Shaping an antibody against an acyl carrier protein

The starting design is an antibody Fv with no reliably modelled position on its target, an acyl carrier protein from Nocardiaceae. None of these binders was made or assayed; structures and outcomes alike are computed.

Target: MTVSDTADRTIAHTVVECINLEVPSVPLDVDRDAELAAYGLNSMKAVEVLFGLEDAFHISIEEDELADDTFVSVQSIVDFLVKEKNVADH

Starting design: VH: EVQLVQSGGDLVQPGGSLRLSCAVSGFDIDKSFLTWVRQAPGRGLEWVSLIYGKIFIRYADSVKGRFTISRDNSKNTLYLQMNSLRVEDTAVYYCARTTGSEGDNYYIQYWGQGTLVTVSS VL: DIQMTQSPSALSASVGDRVTITCQASQDIFNALNWYQQKPGKAPKLLIYDASTLQTGVPSRFSGGGSGTDFTFTISSLQPEDIATYYCHQSWEIPMTFGQGTKVELK

This is the structural model for those sequences.
């Protein structure tokens, strides 16, 4: 396992924990590509998850940085954090 | 004790502007969904706008581009700036705090007392 | 947008009657459905959230049920102080929407 693979998995794990805190019906082992809306993630819960992510990763997220599909899955959130916010594993 | 105390209602002409204020106490204004809901005379309830944190802001289509929701955390006050007012904006305006349930629902537990805005020539 | 259709728009009933109001969502909203009571000149008051959970301090004669798209609100034994307009409300997605209301009057 490379350092990059470990970092990616750590980010995804933190994302899932933030989601599970706000939407307990999303299991901690959810498929990274599963549609989160099917588990009960609605637009207002997504906002609470977003602020949890800001706290967990010590970043600031502006609304104009979010696409309509940013919160579709764990993977789309991870992609956003890595590519748009330059999050690295810590 | 949660309280929302409203002010700023008035009679204005079409095309005019008005700012509504909602002084809040008893909760963390920074970490709360704050909402405006209006009710035209003899009509039902209509959601108008919502704010959470600094940047999550949403508007009903009927008011987009004309109304601006904002907050001043130092004064614990929610505002609704209403521009380009129309006769159909005539309503009692309620500010409210929306509470998240453990599930995926949100409900409006705390309401201000309402303030009347009349738009008439 | 999610449309909320409430029935009936008005009803008359006697003290002690069972009153039932229905609310239908245009799409699945799971249990994200709330009920409010509003008396003339007053702000709405939350009675029921999550479709069936009674808010603290609300009398047990009020109840709610349903899930998905079809919801009911029941007053098991109407009291004079229950004369009001009742609204259902969905918060599954923005824009949040209300039913058009049901006015409950004494016969």
């Amino acid at each position: 396992m490379t350092v990059s693979d470990t970092a990616d998995r750590t980010i995804a794990h933190t994302v899932v924990e933030c989601i599970n805190l706000e939407v307990p019906s999303v299991p901690l082992d959810v498929d990274r590509d599963a549609e989160l809306a099917a588990y009960g993630l609605n637009s207002m819960k997504a906002v609470e998850v977003l602020f949890g992510l800001e706290d967990a990763f010590h970043i600031s997220i502006e609304e104009d940085e979010l696409a309509d599909d940013t919160f579709v899955s764990v993977q789309s959130i991870v992609d956003f954090l890595v590519k748009e916010k330059n999050v690295a594993d810590h | 004790e949660v309280q929302l105390v409203q002010s700023g209602g008035d009679l204005v002409q079409p095309g005019g502007s008005l700012r509504l204020s909602c002084a809040v106490s008893g909760f963390d204004i920074d970490k709360s969904f704050l909402t405006w809901v209006r009710q035209a005379p003899g009509r039902g309830l209509e959601w108008v706008s919502l704010i959470y944190g600094k940047i999550f802001i949403r508007y009903a289509d009927s008011v987009k581009g004309r109304f601006t929701i904002s907050r001043d955390n130092s004064k614990n006050t929610l505002y609704l700036q209403m521009n380009s007012l129309r006769v159909e904006d005539t309503a009692v305006y309620y500010c409210a705090r929306t509470t998240g349930s453990e599930g995926d629902n949100y409900y409006i537990q705390y309401w201000g007392q309402g303030t009347l805005v009349t738009v008439s020539s | 947008d999610i449309q909320m259709t409430q029935s009936p728009s008005a009803l008359s009933a006697s003290v002690g009657d069972r009153v039932t109001i229905t609310c239908q969502a245009s799409q699945d909203i799971f249990n994200a459905l709330n009920w409010y009571q509003q008396k003339p000149g007053k702000a709405p008051k939350l009675l029921i959230y999550d479709a069936s959970t009674l808010q603290t301090g609300v009398p047990s004669r009020f109840s709610g049920g349903g899930s998905g798209t079809d919801f009911t609100f029941t007053i098991s034994s109407l009291q004079p102080e229950d004369i009001a307009t009742y609204y259902c409300h969905q918060s599954w997605e923005i824009p949040m929407t209300f039913g058009q209301g049901t006015k409950v009057e004494l016969k």

Numbering runs sequentially along each chain. Binder residues are marked VH or VL, and unmarked residues belong to the target. Each mutant is built from, and compared with, the best so far, called the working design.

What does VH tyrosine 106 to histidine do, at a CDR-H3 position with no assignable contacts yet?

Prediction: The effect is positive, and the substitution is kept. VH His106 rests against Met44 and Lys45 and hydrogen-bonds to Glu48. Its compact, polar ring probably suits this partly charged helix.

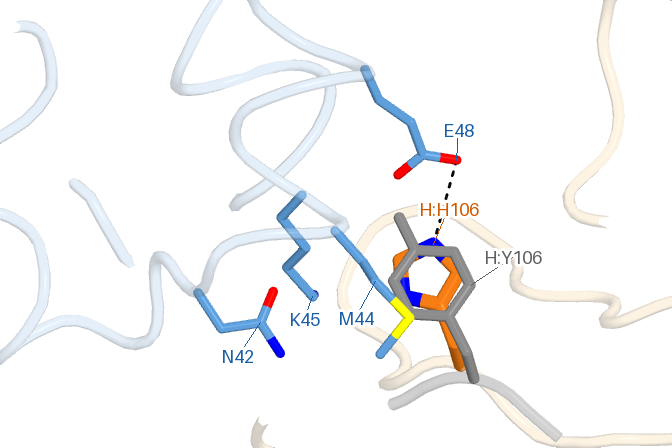
VH tyrosine 106 to histidine near Met44, Lys45 and Glu48, with the old side chain gray, the new orange and target residues blue. These views use one predicted model apiece and draw its polar contacts as dashes; the text counts only contacts that most of the models share.

VH Gly100 has no steady partner, while VL Trp92 lies against Gly40 and Asn42. What follows from VH glycine 100 to lysine with VL tryptophan 92 to tyrosine?

Prediction: The pair is disfavored and dropped. VH Lys100 forms salt bridges with Glu22 and Glu48, but packing against Gly40, Leu21 and Lys45 is lost. VH Asp104 also ends up near Glu22, where repulsion may offset the bridges.

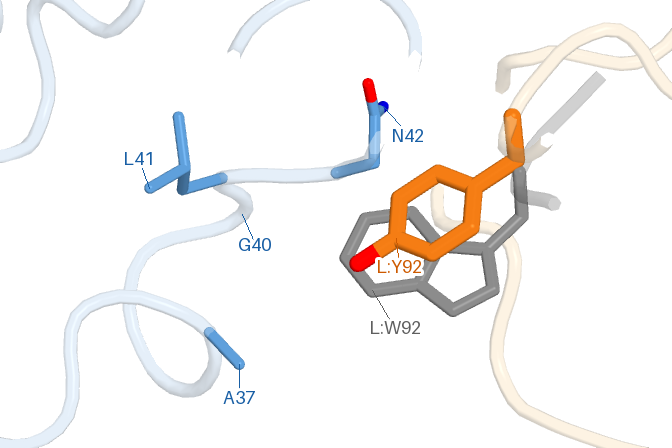
VL tryptophan 92 to tyrosine beside Gly40 and Asn42.

In CDR-H2, VH Leu50 grazes Met44, VH Tyr52 meets Val47, Glu48 and Phe51, VH Ile55 meets Glu63, and VH Phe56 meets Val47. How do VH leucine 50 to phenylalanine, tyrosine 52 to proline, isoleucine 55 to valine and phenylalanine 56 to valine fare together?

Prediction: This mutant comes out behind. The new side chains reach Met44, Val47, Glu54 and Leu50, respectively, while VH Phe33 loses Met44. Stripping aromatic cover from around Val47 may be the cost.

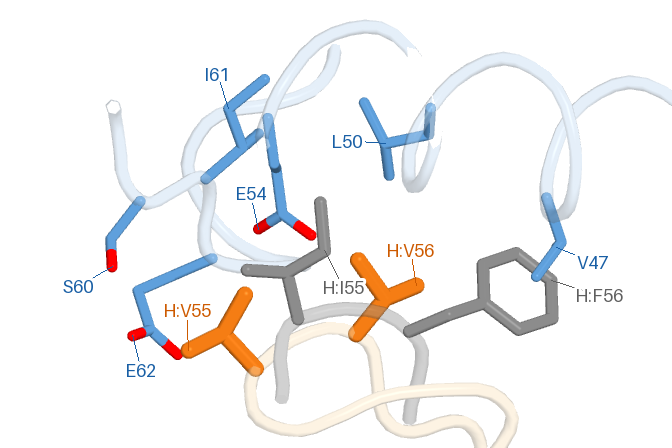
VH isoleucine 55 to valine and phenylalanine 56 to valine near Leu50 and Glu54, with the old binder overlaid on the new pose.

VH Gly103 brushes Glu22, Pro24 and Lys45, VL Met96 sits against Met44, and VH Tyr52 and VH His106 share Glu48. What about VH tyrosine 52 to lysine, glycine 103 to serine and histidine 106 to phenylalanine, plus VL methionine 96 to leucine?

Prediction: The effect is strongly negative, and the binder can no longer be placed reliably. Losing the histidine's hydrogen bond could contribute, though no substitution is isolated.

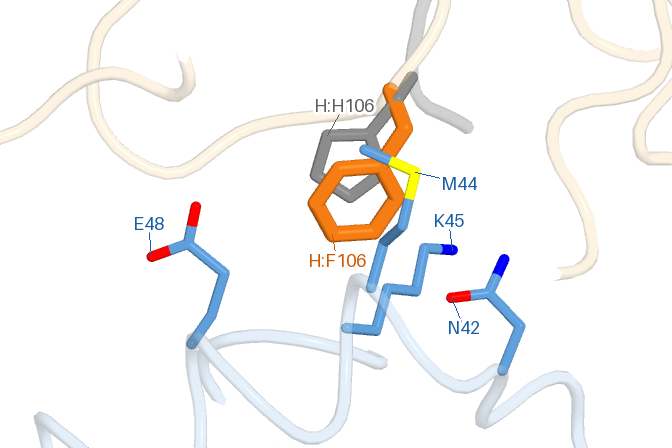
VH histidine 106 to phenylalanine with Met44, Lys45 and Glu48.

VH Gly53 skims Phe51, VL Ser91 skims Asn42 and Met44, and VL Trp92 covers Gly40 and Asn42. How does VH glycine 53 to phenylalanine fare with VL serine 91 to leucine and tryptophan 92 to tyrosine?

Prediction: The calculation disfavors them. VH Phe53 adds little contact, and VL Leu91 reaches Met44 as VL Met96 loses it, suggesting competition for limited room.

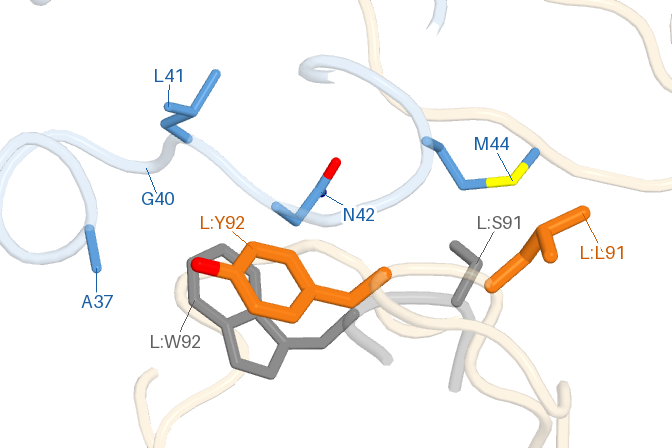
VL tryptophan 92 to tyrosine and serine 91 to leucine near Asn42 and Met44.

VH Asp104 only grazes Lys45. What if VH aspartate 104 to lysine joins VH tyrosine 52 to lysine beside Glu48, VH glycine 100 to lysine at an unengaged position, and VL tryptophan 92 to tyrosine beside Asn42?

Prediction: This mutant comes out ahead and becomes the working design. VH Lys52 forms a salt bridge with Glu48, VH Lys100 pairs with Glu22 and Glu48, and VH Lys104 lies against Glu22 and Pro24. VH Lys100 and VL Tyr92 were disfavored as a pair, so the other lysines together appear decisive, probably by complementing the acidic surface.

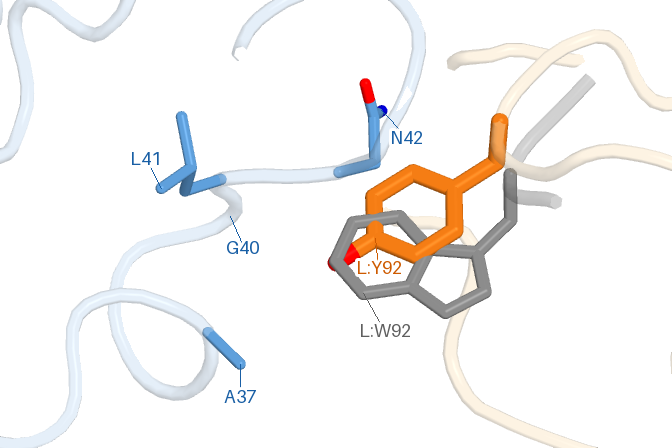
VL tryptophan 92 to tyrosine with Gly40, Leu41 and Asn42.

VL Met96 now just brushes Met44. What does VL methionine 96 to asparagine do?

Prediction: The effect is neutral, and methionine stays. Asparagine touches Met44 just as lightly, suggesting that this position contributes little.

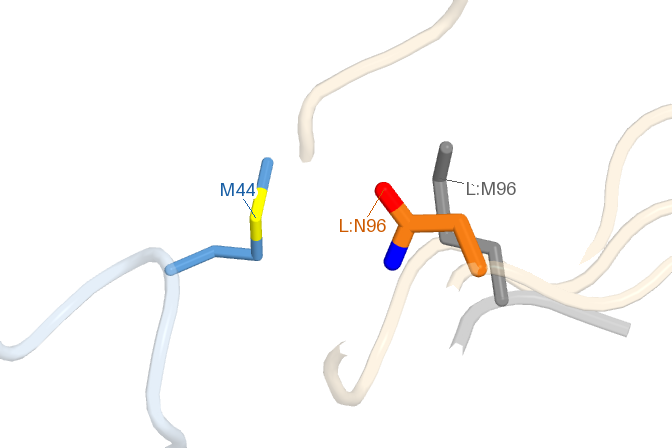
VL methionine 96 to asparagine beside Met44.

VH Leu50 grazes Met44, VH Ile55 contacts the target's Leu50, Phe51, Glu62 and Glu63, and VL Tyr92 holds Asn42. What comes of VH leucine 50 to valine and isoleucine 55 to leucine, with VL tyrosine 92 to tryptophan?

Prediction: The mutant comes out about level and is set aside. VH Val50 loses Met44, and VH Leu55 retains only Glu62. VL Trp92 takes over Gly40 from VL Phe30, so gains and losses may cancel.

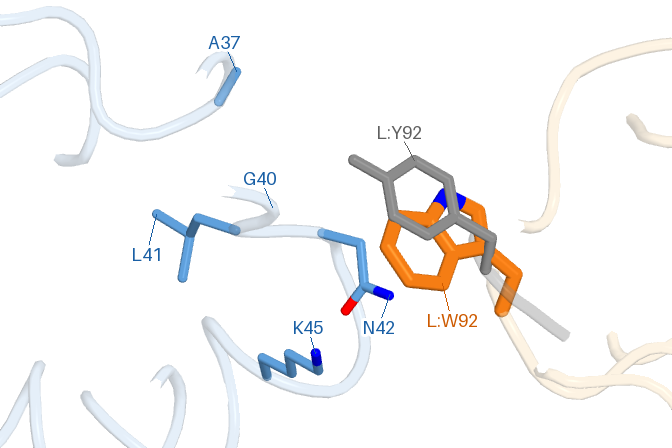
VL tyrosine 92 to tryptophan near Gly40 and Asn42.

VH Ile57 and VH Asn105 lightly touch Glu63 and Lys45, respectively. How do VH isoleucine 57 to arginine and asparagine 105 to glutamate fare?

Prediction: Little changes, and neither is kept. VH Glu105 gains a salt bridge with Lys45 and a hydrogen bond to Asn42, which perhaps only repay the cost of shedding water.

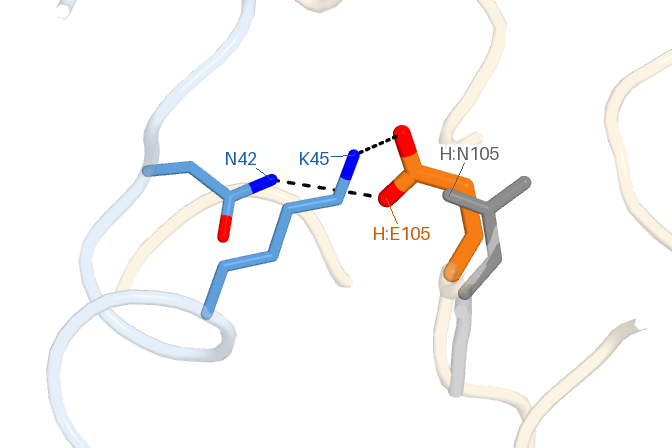
VH asparagine 105 to glutamate with Asn42 and Lys45.

VH Thr98 makes no consistent contact. What happens with VH threonine 98 to isoleucine?

Prediction: The calculation is indifferent, so the working design stands. Isoleucine reaches Met44, but that hydrophobic contact seems insufficient alone.

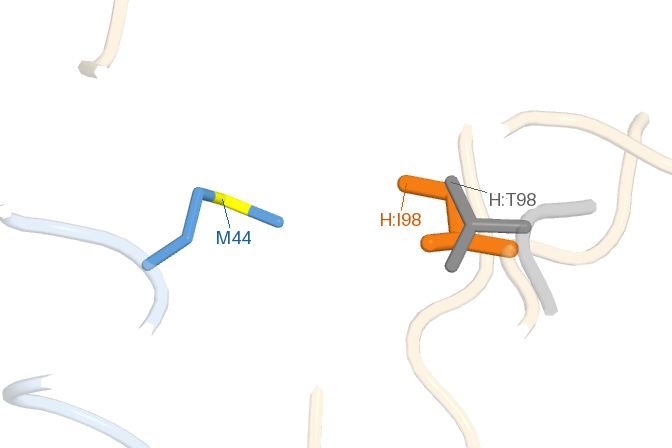
VH threonine 98 to isoleucine beside Met44.

VL Ser91 scarcely reaches Met44. What about VL serine 91 to histidine?

Prediction: The effect is negative, although histidine packs against Met44. The contacts do not explain this; the ring may be too bulky here.

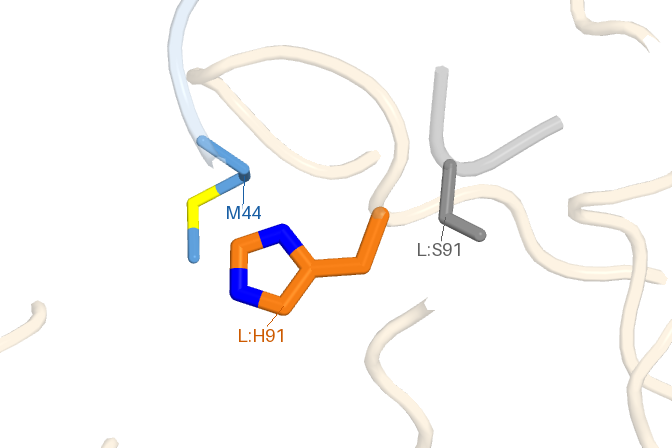
VL serine 91 to histidine beside Met44.

VH Ile57 skims Glu63, VH Thr98 lacks a partner, and VH Lys100 bridges Glu22 and Glu48. What follows from VH isoleucine 57 to threonine, threonine 98 to isoleucine and lysine 100 to asparagine?

Prediction: The calculation favors this mutant, and all three carry forward. Those salt bridges disappear, but VH Ile98 meets Met44, VH His106 regains Lys45, and VH Gly103 hydrogen-bonds to Leu21, backbone to backbone. The loop may seat better around the shorter asparagine, although its share cannot be separated out.

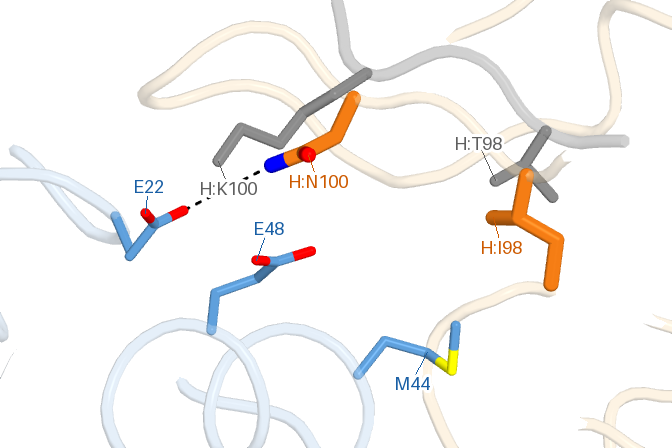
VH lysine 100 to asparagine and threonine 98 to isoleucine with Glu22, Met44 and Glu48.

VH Gly53 brushes Phe51, VH Gly103 bonds to Leu21, VL Ser91 brushes Asn42 and Met44, and VL Ile94 rests on Ser43 and Met44. How do VH glycine 53 to leucine and glycine 103 to asparagine fare with VL serine 91 to proline and isoleucine 94 to tyrosine?

Prediction: The mutant falls far behind, with no dependable placement on the target. Replacing glycines and adding proline could distort the loops, but the cause is unresolved.

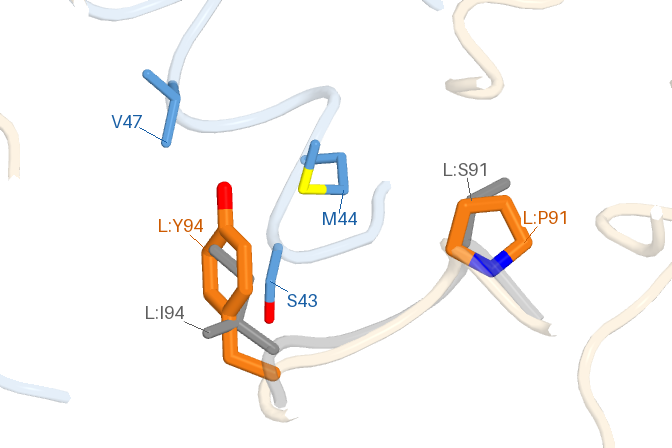
VL isoleucine 94 to tyrosine and serine 91 to proline near Ser43 and Met44, overlaid on the earlier design's pose.

VH Phe33 spans Met44, Val47 and Glu48, while VH Gly53 grazes Phe51. What do VH phenylalanine 33 to leucine and glycine 53 to leucine do?

Prediction: They are strongly disfavored. VH Leu53 packs against Phe51, but VH Leu33 hardly reaches the helix. Lost aromatic packing, a strained CDR-H2, or both may be responsible.

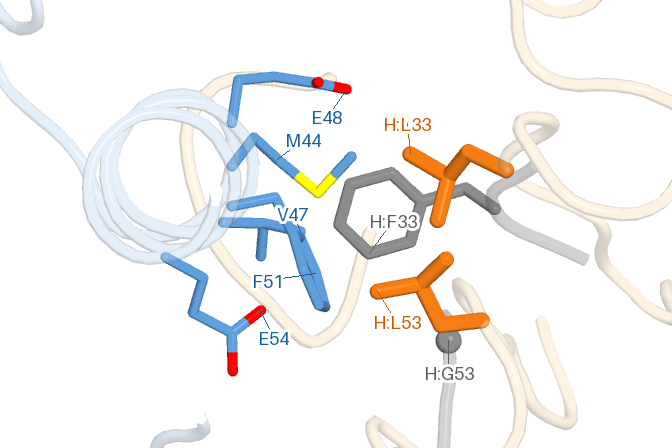
VH phenylalanine 33 to leucine and glycine 53 to leucine with Met44, Val47, Glu48 and Phe51.

VH Ile55 leans on Glu62, VH Gly103 bonds to Leu21, and VL Met96 skims Met44. What about VH isoleucine 55 to phenylalanine and glycine 103 to leucine, with VL methionine 96 to phenylalanine?

Prediction: The effect is negative. VH Phe55 spreads across Ile61, Glu62 and Glu63, and VL Phe96 meets Met44. However, the Leu21 bond disappears, and VH Ile98 and VH His106 lose packing, suggesting that added bulk unseats CDR-H3.

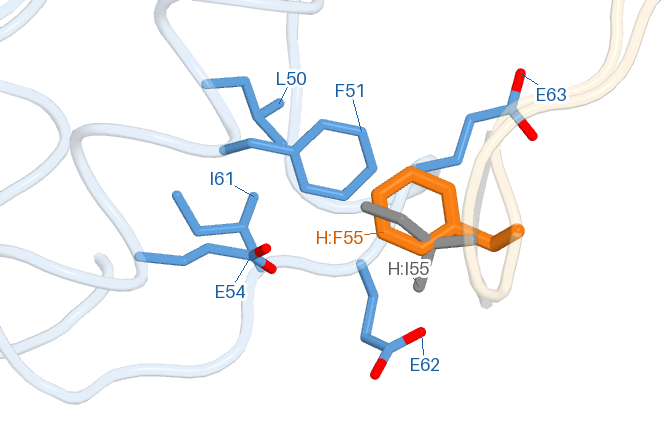
VH isoleucine 55 to phenylalanine near Ile61, Glu62 and Glu63.

Given those same starting contacts with Glu62 and Met44, how does VH isoleucine 55 to lysine fare with VL methionine 96 to asparagine?

Prediction: The pair comes out ahead and is kept. VH Lys55 forms salt bridges with Glu54 and Glu62 and hydrogen-bonds to Ser60 and the Ile61 backbone. VL Asn96 was neutral alone earlier, so matching lysine to this acidic patch probably explains the gain.

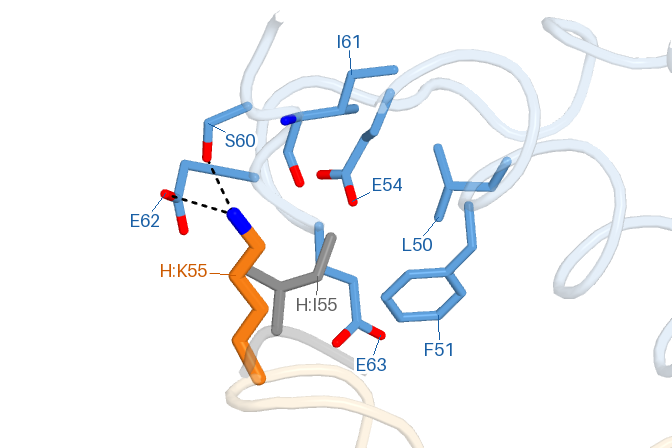
VH isoleucine 55 to lysine among Glu54, Ser60, Ile61 and Glu62.

This mutant is the best overall, predicted to be far ahead of the start, with moderate confidence in its interface. It carries VH Lys52, Lys55, Thr57, Ile98, Asn100, Lys104 and His106, plus VL Tyr92 and Asn96.

Final design: VH: EVQLVQSGGDLVQPGGSLRLSCAVSGFDIDKSFLTWVRQAPGRGLEWVSLIKGKKFTRYADSVKGRFTISRDNSKNTLYLQMNSLRVEDTAVYYCARITNSEGKNHYIQYWGQGTLVTVSS VL: DIQMTQSPSALSASVGDRVTITCQASQDIFNALNWYQQKPGKAPKLLIYDASTLQTGVPSRFSGGGSGTDFTFTISSLQPEDIATYYCHQSYEIPNTFGQGTKVELK

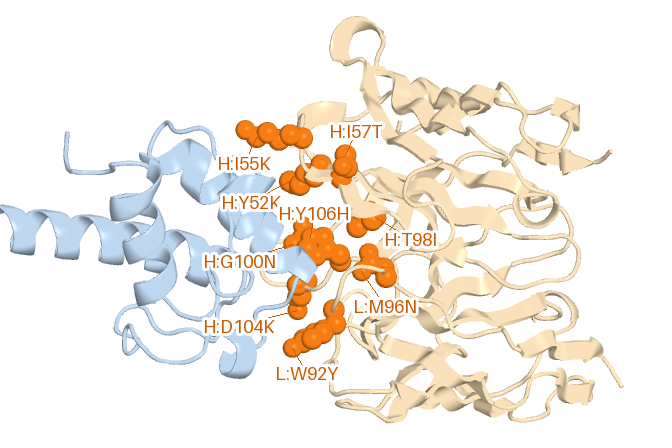
The whole final complex, with the target pale blue, the binder pale orange and side chains changed from the start as orange spheres.

For this target, the predictions favor a hydrophobic centre bordered by positive charge. Met44 and Val47 take aromatic or aliphatic cover from VH Phe33, Leu50, Phe56 and Ile98 and from VL Ile94. The acidic surroundings suit basic partners: VH Lys52 for Glu48, VH Lys55 for Glu54 and Glu62, and VH Arg58 for Glu63. VH His106 supplies a small hydrogen-bonding ring at Glu48, VH Asn100 and VH Gly103 fit against Glu22 and Leu21, and an aromatic residue at VL 92 covers Asn42.

The predictions discourage enlarging VL Ser91. They also go against replacing VH Phe33, Gly53 or Gly103, though that evidence comes only from combined substitutions. Added packing or a new salt bridge does not ensure better predicted binding, especially when established contacts are lost in exchange.